# Shaping a minibinder against an N-acetyltransferase family protein

We start with an 88-residue minibinder that lays two strands and a helix against its target, an N-acetyltransferase family protein. Every structure and binding outcome here comes from computation, not experiment.

Here is the target: MTQGSVFIAENNGVVVGFANGGRERSGKYKSFDGELYSIYLLDEYQGMGFGKQLFMAVVEELKRLQFNSFLVLVLKDNQARSFYESMGARHVDSIEVDIAGKKLTELVYGWEHINGHI

And here is the starting design: EEIEEEEVTEEEIEEVLAEYGYDYEELEGNLEAALEFRRENFPRLVALAEPRRREDVRAQLAILVAMLKSASSSGSGPRIRRLILRRR

Computed backbone of the complex, before any changes:
């Protein structure tokens, strides 16, 4: 069951980014209650704090759902890896995924104690 | 302090997508088609996390439709608001 609480970042009436999250859905990571499903920004609005604001909105949603841990999946070559590391994420796993016929490496980053560090 | 909420219905998503020549049911049922729709129509969006499950597609389409419909805001500076997706 997906309970889509979607957060939208706006600047002067223009939507500049969005994020959502919820319950961890794969069942493979029993130590992690929640999941950051998506986060997107318009490229010209990067480096202005919007990513952190969207991230924190999802974290607050996960806390309201009584979750104390969550993960995010990010492709190995995604520049957001450093963003997640700066927010205190720990590398948990690496998995192989098939996207459009190509095998890519996806990293699992996690936060084990969101009330303690975020 | 309350986060402002807005509702989006599947009917609204379907109507806007049709205006751009896209079939909501086709996109909603096909993750690759939905991702291609985003890349073609929102090339400046950068994914910090990109969903890979079919059940994520409806939320993604709701967001992209909200971006297409852009509305002016009376506030200045950044705001965070919640989007509520409602089924028919």
């Amino acid at each position: 069951m997906t309970q889509g609480s979607v957060f939208i970042a706006e600047n002067n009436g223009v939507v500049v980014g969005f994020a959502n999250g919820g319950r961890e859905r794969s069942g493979k990571y029993k130590s992690f209650d929640g999941e950051l499903y998506s986060i997107y920004l318009l490229d010209e609005y990067q480096g202005m704090g919007f990513g952190k604001q969207l991230f924190m909105a999802v974290v607050e949603e996960l806390k309201r759902l009584q979750f104390n841990s969550f993960l995010v999946l990010v492709l190995k070559d995604n520049q957001a890896r450093s963003f997640y590391e700066s927010m205190g994420a720990r590398h948990v796993d690496s998995i192989e995924v098939d996207i459009a016929g190509k095998k890519l490496t996806e990293l699992v980053y996690g936060w084990e104690h969101i009330n303690g560090h975020i | 302090e309350e986060i402002e909420e807005e509702e989006v219905t599947e009917e609204e998503i379907e109507e806007v997508l049709a205006e751009y020549g896209y079939d909501y049911e086709e996109l909603e049922g096909n993750l690759e088609a939905a991702l291609e729709f985003r890349r073609e129509n929102f090339p400046r969006l950068v994914a910090l996390a990109e969903p890979r499950r079919r059940e994520d597609v409806r939320a993604q389409l709701a967001i992209l439709v909200a971006m297409l419909k852009s509305a002016s805001s009376s506030g200045s500076g950044p705001r965070i608001r919640r989007l509520i997706l409602r089924r028919r």

The binder's second strand pairs with the target's backbone at Ile39 and Leu41, and its third strand pairs with target Val6, Ile8 and Glu10. Its fourth helix lies across target Val6, Val15 and Phe18. Each step makes substitutions in the working design, meaning the best binder so far, and is compared with it.

## The fourth helix and the second strand

We begin with p.Ala59Asn and p.Gln60Phe in the fourth helix. Ala59 only grazes target Val6 and Asn20, and Gln60 hardly reaches target Tyr40.

The predicted grip on the target tightens, and both substitutions go forward. Asn59 rests against target Val6, while Phe60 meets target Phe18 and Tyr40. Burying a ring among aromatic neighbours is a likely benefit, though we cannot separate the two changes.

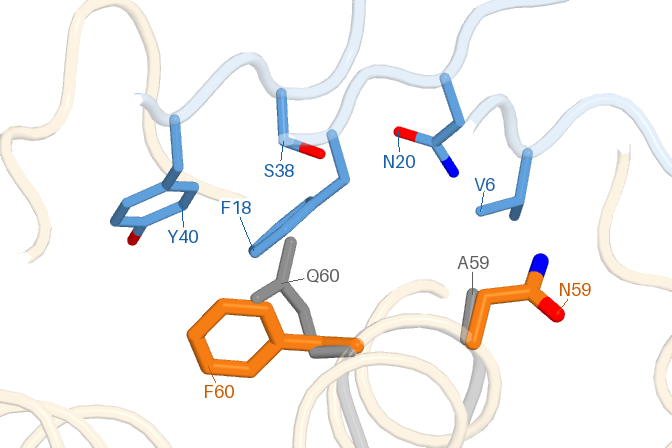
Here are p.Gln60Phe and p.Ala59Asn, with old side chains gray, new ones orange, and target residues including Val6, Phe18 and Tyr40 blue. These views use one predicted model apiece and draw its polar contacts as dashes; only those that persist from model to model count as bonds in the text.

Next is p.Leu45Ile in the second strand, where the leucine nestles among target Phe18, Tyr40, Leu41 and Leu42.

With this substitution in place, the binder is expected to bind far worse, so leucine stays. Of those partners, Ile45 keeps only Tyr40. The two residues are similarly greasy, which suggests that shape matters: isoleucine branches closer to the backbone and may fill this space poorly.

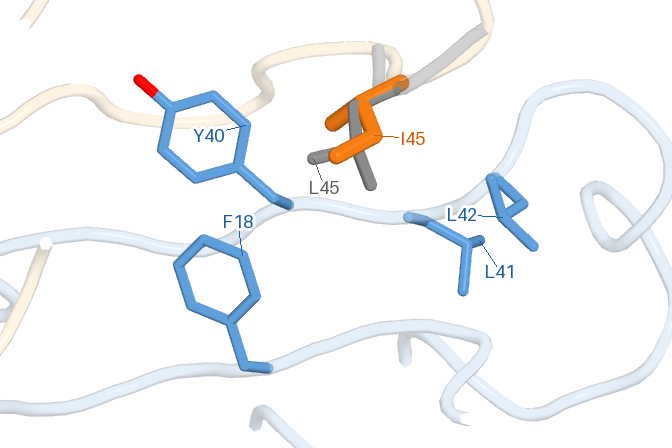
We see p.Leu45Ile among target Phe18, Tyr40, Leu41 and Leu42.

Now take p.Ala47His with p.Ile84Thr. Ala47, in the second strand, touches target Tyr40 and hydrogen-bonds through its backbone to target Asn78. Ile84, in the third strand, has no lasting target contact.

This variant is one to drop, with weaker predicted binding. His47 keeps alanine's contacts and adds a hydrogen bond to target Asn78, while Thr84 remains uninvolved. The contacts don't explain the loss, and either substitution could be responsible.

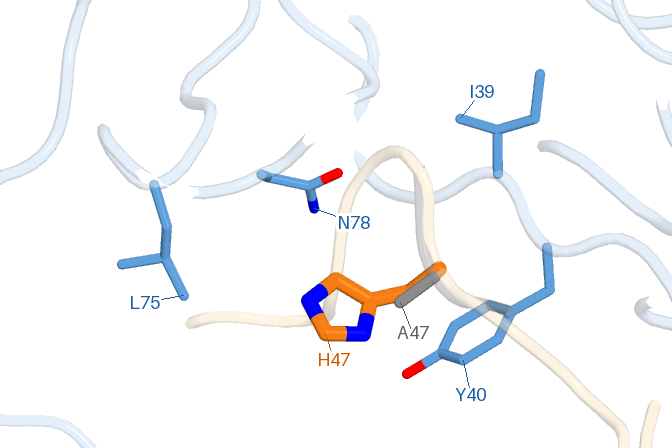
This is p.Ala47His beside target Ile39, Tyr40, Leu75 and Asn78.

The next step pairs p.Leu48Phe with p.Pro51Ala. Leu48, in the second strand, sits against target Ile39, Ala80 and Phe83, with its backbone bonded to target Ile39 and Tyr84. Pro51, in the following loop, leans on target Tyr40.

Carrying both, the binder is predicted to bind better than the working design, and replaces it. Phe48 keeps leucine's contacts and also reaches target Gln46, while the Ala51 backbone hydrogen-bonds to target Tyr40. Elsewhere, binder Glu50 takes over from binder Arg38 against that tyrosine, binder Ser70 engages target Val14 and Val15, and binder Leu64 leaves target Phe18. A fuller pocket, a less constrained loop, or both may account for the gain.

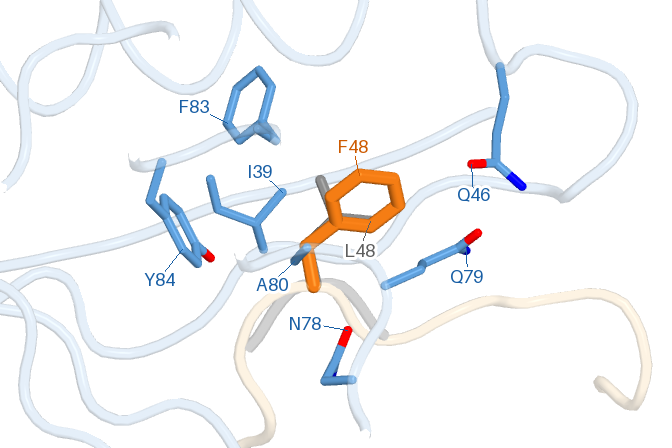
Here p.Leu48Phe appears with target Ile39, Gln46, Ala80, Phe83 and Tyr84.

## Along the paired strands

Consider p.Ala66Ile with p.Leu83Glu. Ala66, in the fourth helix, skims target Val15. Leu83, in the third strand, pairs with the backbone of target Val6 and lies against both that residue and target Ile8.

The computed effect on binding is essentially null, and neither is adopted. Ile66 remains marginal. Glu83 keeps the pairing and the Ile8 contact but no longer nestles against Val6. Binder Ile63 and Leu64 gain contacts while binder Ile3, Ser70 and Gly75 lose some, so the changes may cancel.

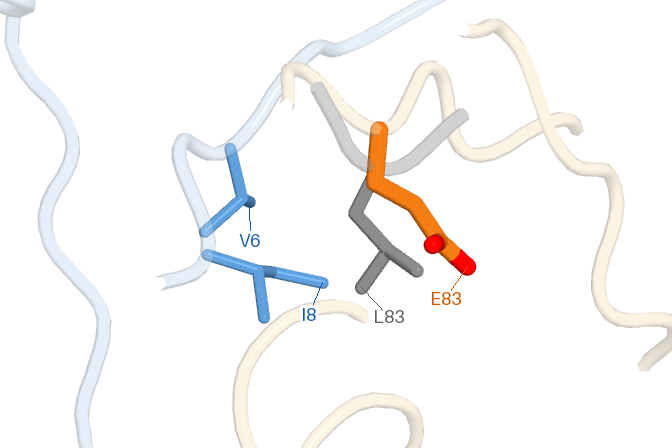
This view shows p.Leu83Glu with target Val6 and Ile8.

Back at the second strand and its following loop, we have p.Ala47Asn and p.Glu50Gln. Both original residues touch target Tyr40, and Ala47 has its backbone bond to target Asn78.

Predicted binding with this pair worsens, and we leave it behind. Asn47 adds a hydrogen bond to target Asn78, but Gln50 only brushes target Tyr37, Ser38 and Tyr40. Loosening the loop's hold on that tyrosine could be the cost, although this step doesn't isolate it.

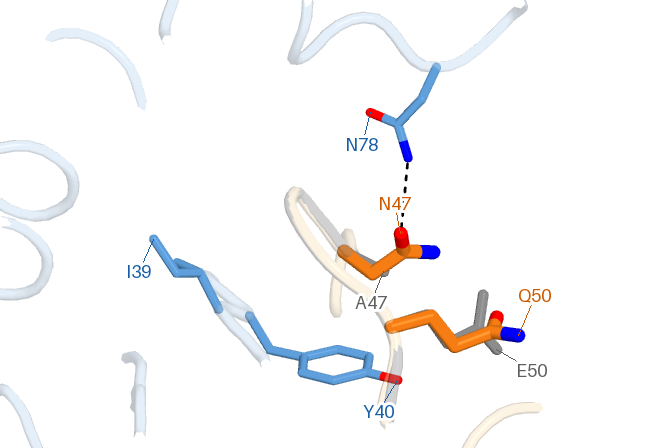
We see p.Ala47Asn and p.Glu50Gln near target Ile39, Tyr40 and Asn78.

Then come p.Glu32Phe and p.Ala49Tyr. Glu32, in the third helix, scarcely meets target Ala100. Ala49, in the second strand, sits against target Ser38 and pairs with the backbone of target Ile39.

The modelled grip loosens drastically, and the pair is discarded. The variant cannot be placed reliably on the target, so we have no new contacts to read. Tyrosine may be too large where the strands run close, but an effect of Phe32 remains possible.

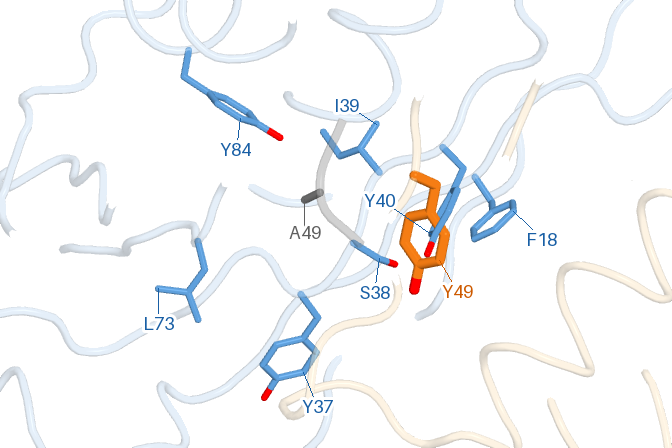
Here is p.Ala49Tyr, with the variant laid onto the earlier design's pose, near target Phe18, Ser38, Ile39 and Tyr40.

## The helices and the second strand's neighbours

Our next substitution is p.Ile63Gly, in the fourth helix, where isoleucine presses against target Val6 and Phe18.

With glycine in place, the binder plausibly binds better, according to the prediction, and this becomes the working design. Gly63 itself hardly touches either residue. However, binder Leu64 regains target Phe18, binder Met67 reaches target Val16, and binder Asn59 trades target Val6 for a hydrogen bond to the backbone of target Ser5. Glycine usually destabilizes a helix, but removing bulk here may let its neighbours settle more comfortably.

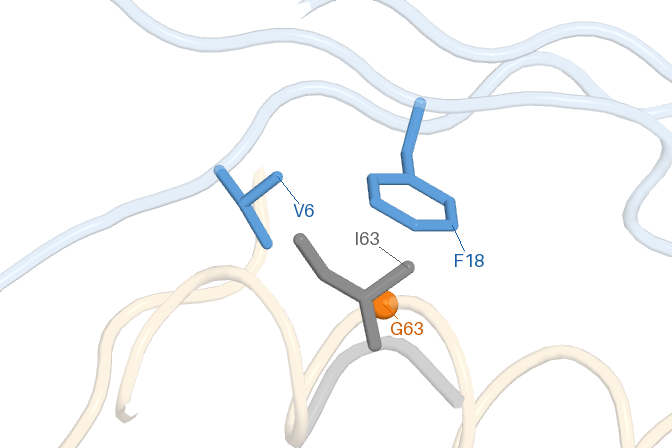
This is p.Ile63Gly opposite target Val6 and Phe18.

Now we combine p.Glu10Ile and p.Val46Ala. Binder Glu10, in the first helix, grazes target Gln3. Val46, in the second strand, pairs with the backbone of target Leu41 and touches target Asp43.

This variant is a keeper, predicted to bind better. Ile10 rests on target Gln3, and Ala46 keeps the pairing while giving up Asp43. Binder Ile3 also reaches target Ala57, and binder Arg58 bonds to the backbone of target Gln3, though binder Arg53 loses a salt bridge to target Glu35. Closer seating near the target's amino terminus may help, but neither substitution can take sole credit.

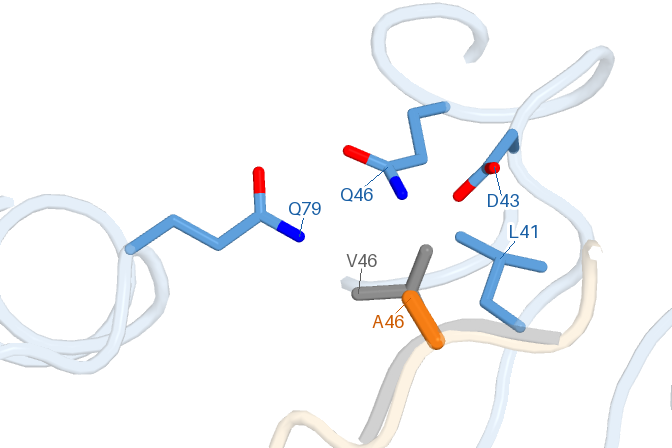
Here p.Val46Ala appears with target Leu41, Asp43, Gln46 and Gln79.

We return to the second strand for p.Ala47Thr, together with p.Arg87Gln in the binder's tail. Ala47 still contacts target Tyr40 and Asn78, and Arg87 touches and hydrogen-bonds to target Gln3.

Carrying these, the binder is expected to bind much like the working design, which stays unchanged. Thr47 reproduces alanine's contacts. Gln87 touches target Gln3 without the hydrogen bond, and binder Ile10 slips off that residue, suggesting that neither lost interaction is essential.

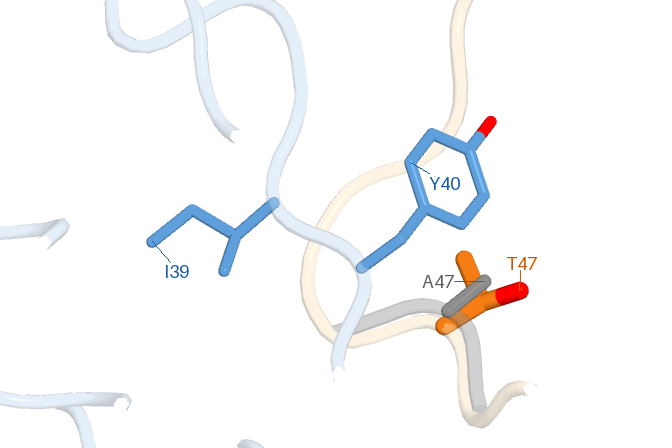
We see p.Ala47Thr next to target Ile39 and Tyr40.

What about p.Ala47Asp alone? Again we replace the alanine that lies against target Tyr40 and bonds through its backbone to target Asn78.

The predicted effect is neutral, so alanine remains. Asp47 preserves those contacts and adds a hydrogen bond to Asn78, as histidine and asparagine did. That bond has accompanied no gain in any of them, perhaps because it merely replaces bonds to water.

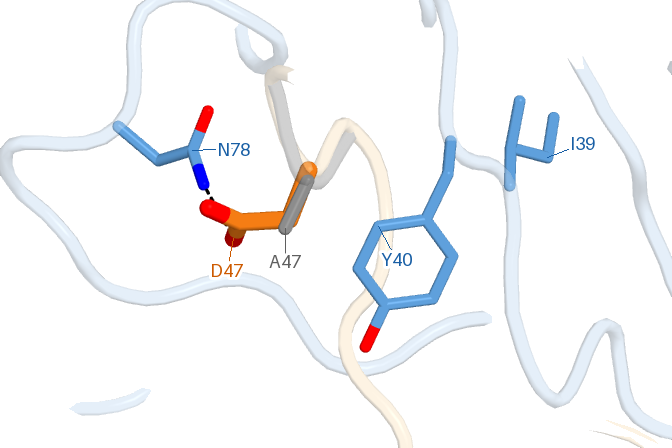
This view shows p.Ala47Asp with target Ile39, Tyr40 and Asn78.

Along the fourth helix we reach p.Ser70Tyr. The serine sits against target Val14 and Val15 and hydrogen-bonds to the latter's backbone.

Modelled binding with tyrosine worsens sharply, and we keep serine. Tyr70 loses those contacts and only brushes target Arg25, while binder Gly75 loses its backbone bond to target Asn12. The large ring probably cannot fit where serine did, forcing the binder to shift.

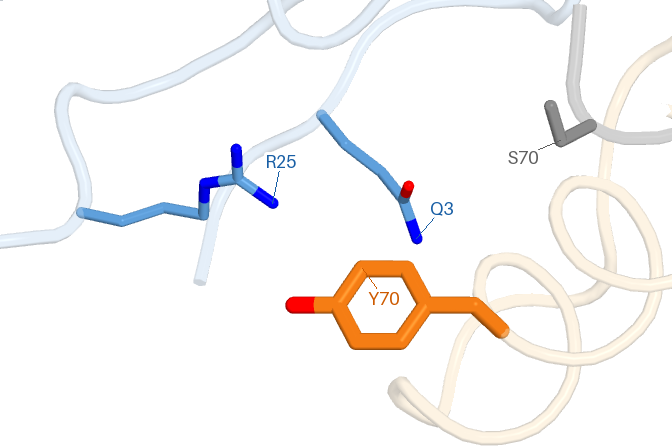
Here is p.Ser70Tyr, with the old binder laid onto the new pose, alongside target Gln3 and Arg25.

## Side chains flanking the strand pairings

In the third strand, take p.Arg82Gln. The arginine hydrogen-bonds to target Ser5, lies against target Phe7 and forms a salt bridge with target Glu61, but also sits near the positive charge of target Arg64.

The predicted grip neither tightens nor loosens appreciably, and arginine stays. Gln82 keeps the Ser5 and Phe7 contacts. It sheds both an attraction and a repulsion, which may roughly balance.

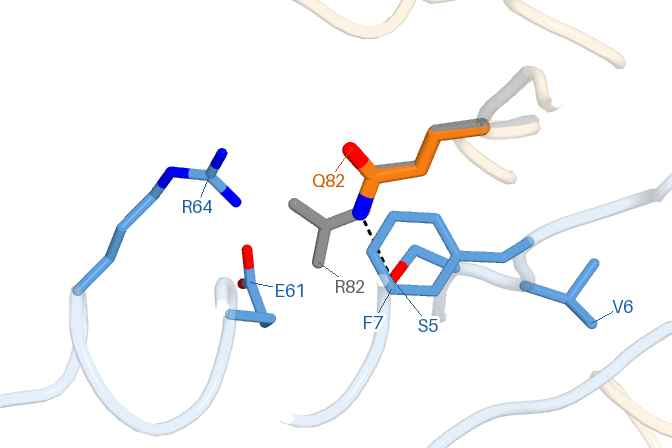
This is p.Arg82Gln among target Ser5, Phe7, Glu61 and Arg64.

The next step joins p.Arg58Lys and p.Arg79Glu. Arg58, in the fourth helix, touches target Gln3 and bonds to its backbone. Arg79, in the third strand, holds target Glu10 through backbone pairing and a salt bridge.

This one is a drop, predicted to bind far worse. Lys58 has no lasting contact, and Glu79 now pairs with target Val6, suggesting that the strand has slipped out of register. Repulsion from target Glu10 is a reasonable explanation, though losing Arg58 may contribute.

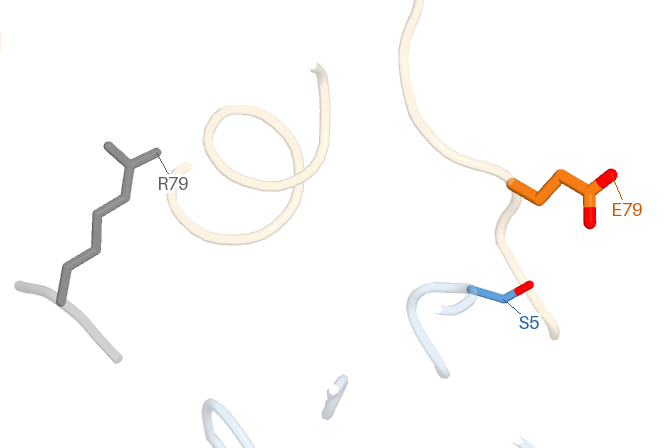
We see p.Arg79Glu, with the old binder laid onto the new pose, alongside target Ser5.

Staying on the third strand, we try p.Leu83Phe. Leucine still lies against target Val6 and Ile8 and pairs with the Val6 backbone.

Carrying phenylalanine, the binder is expected to bind far worse than the working design, so leucine remains. Phe83 keeps the pairing and Ile8 but loses the side-chain fit against Val6. Glutamate did likewise in an earlier design without a net penalty, so bulk is the likelier problem. Consistent with that, binder Ile3 leaves target Ala57, and binder Ile10 and Arg58 lose interactions with target Gln3.

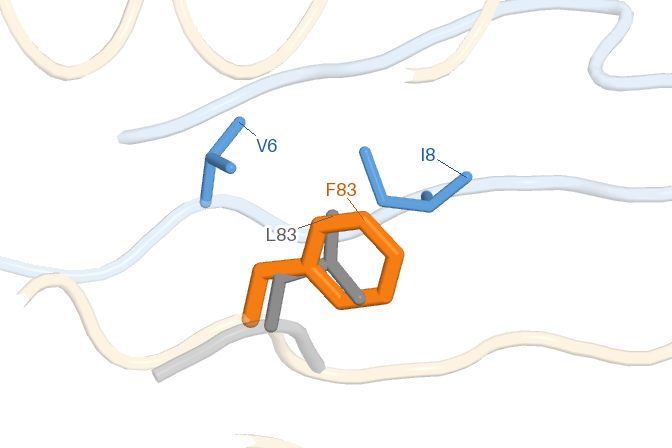
Here p.Leu83Phe appears beside target Val6 and Ile8.

Now consider p.Leu35Tyr with p.Ala46Gln. Leu35, in the third helix, skims target Tyr40, and Ala46 contributes only its second-strand pairing with target Leu41.

The computed effect on binding is about nil, and neither is retained. Tyr35 remains peripheral, while Gln46 keeps the pairing and touches and hydrogen-bonds to target Asp43. Among other rearrangements, binder Glu50 loses a hydrogen bond to target Tyr40, so gains and losses may offset each other.

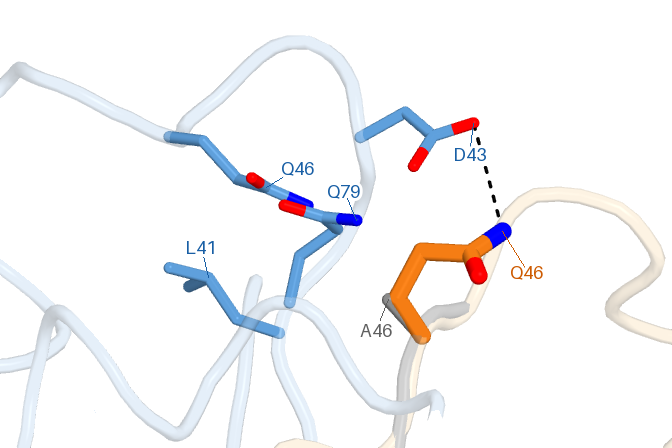
This view shows p.Ala46Gln with target Leu41, Asp43, Gln46 and Gln79.

## The whole interface

The best design overall carries p.Glu10Ile, p.Val46Ala, p.Leu48Phe, p.Pro51Ala, p.Ala59Asn, p.Gln60Phe and p.Ile63Gly. It is predicted to bind far better than the starting design, with a confidently modelled interface.

Here is its sequence: EEIEEEEVTIEEIEEVLAEYGYDYEELEGNLEAALEFRRENFPRLAAFAEARRREDVRNFLAGLVAMLKSASSSGSGPRIRRLILRRR

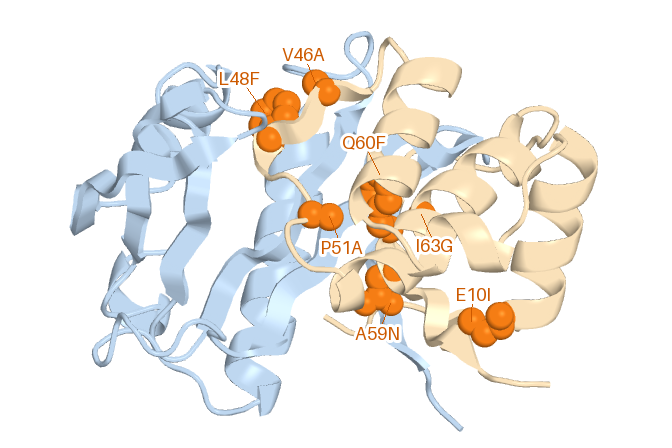
The whole final complex shows the target in pale blue and the binder in pale orange, with side chains that differ from the start as orange spheres.

So what does this target want? The predictions favor two paired binder strands, one along target Ile39 to Leu41 and one along target Gln3 to Glu10, supported by well-fitted hydrophobic side chains. They favor leucine at binder position 45, against target Phe18 and Tyr40. Phenylalanine at binder position 60 joins that cluster, and another at 48 sits against target Ala80 and Phe83, though each arrived with a companion substitution.

Where the chains approach closely, the predictions favor small binder residues: glycine at 63, serine at 70 and probably alanine at 49. They also support keeping binder Arg79 opposite target Glu10, and binder Leu83 against target Val6 and Ile8.

On the binder, they argue against isoleucine at 45, aromatic bulk at 70 or 83 and, less certainly, a large ring at 49 or a negative charge at 79. Extra hydrogen bonds from binder positions 46 and 47 bring no predicted gain in the variants tried. Above all, the predictions favor side chains that cover the target's hydrophobic patches while leaving the strands room to pair.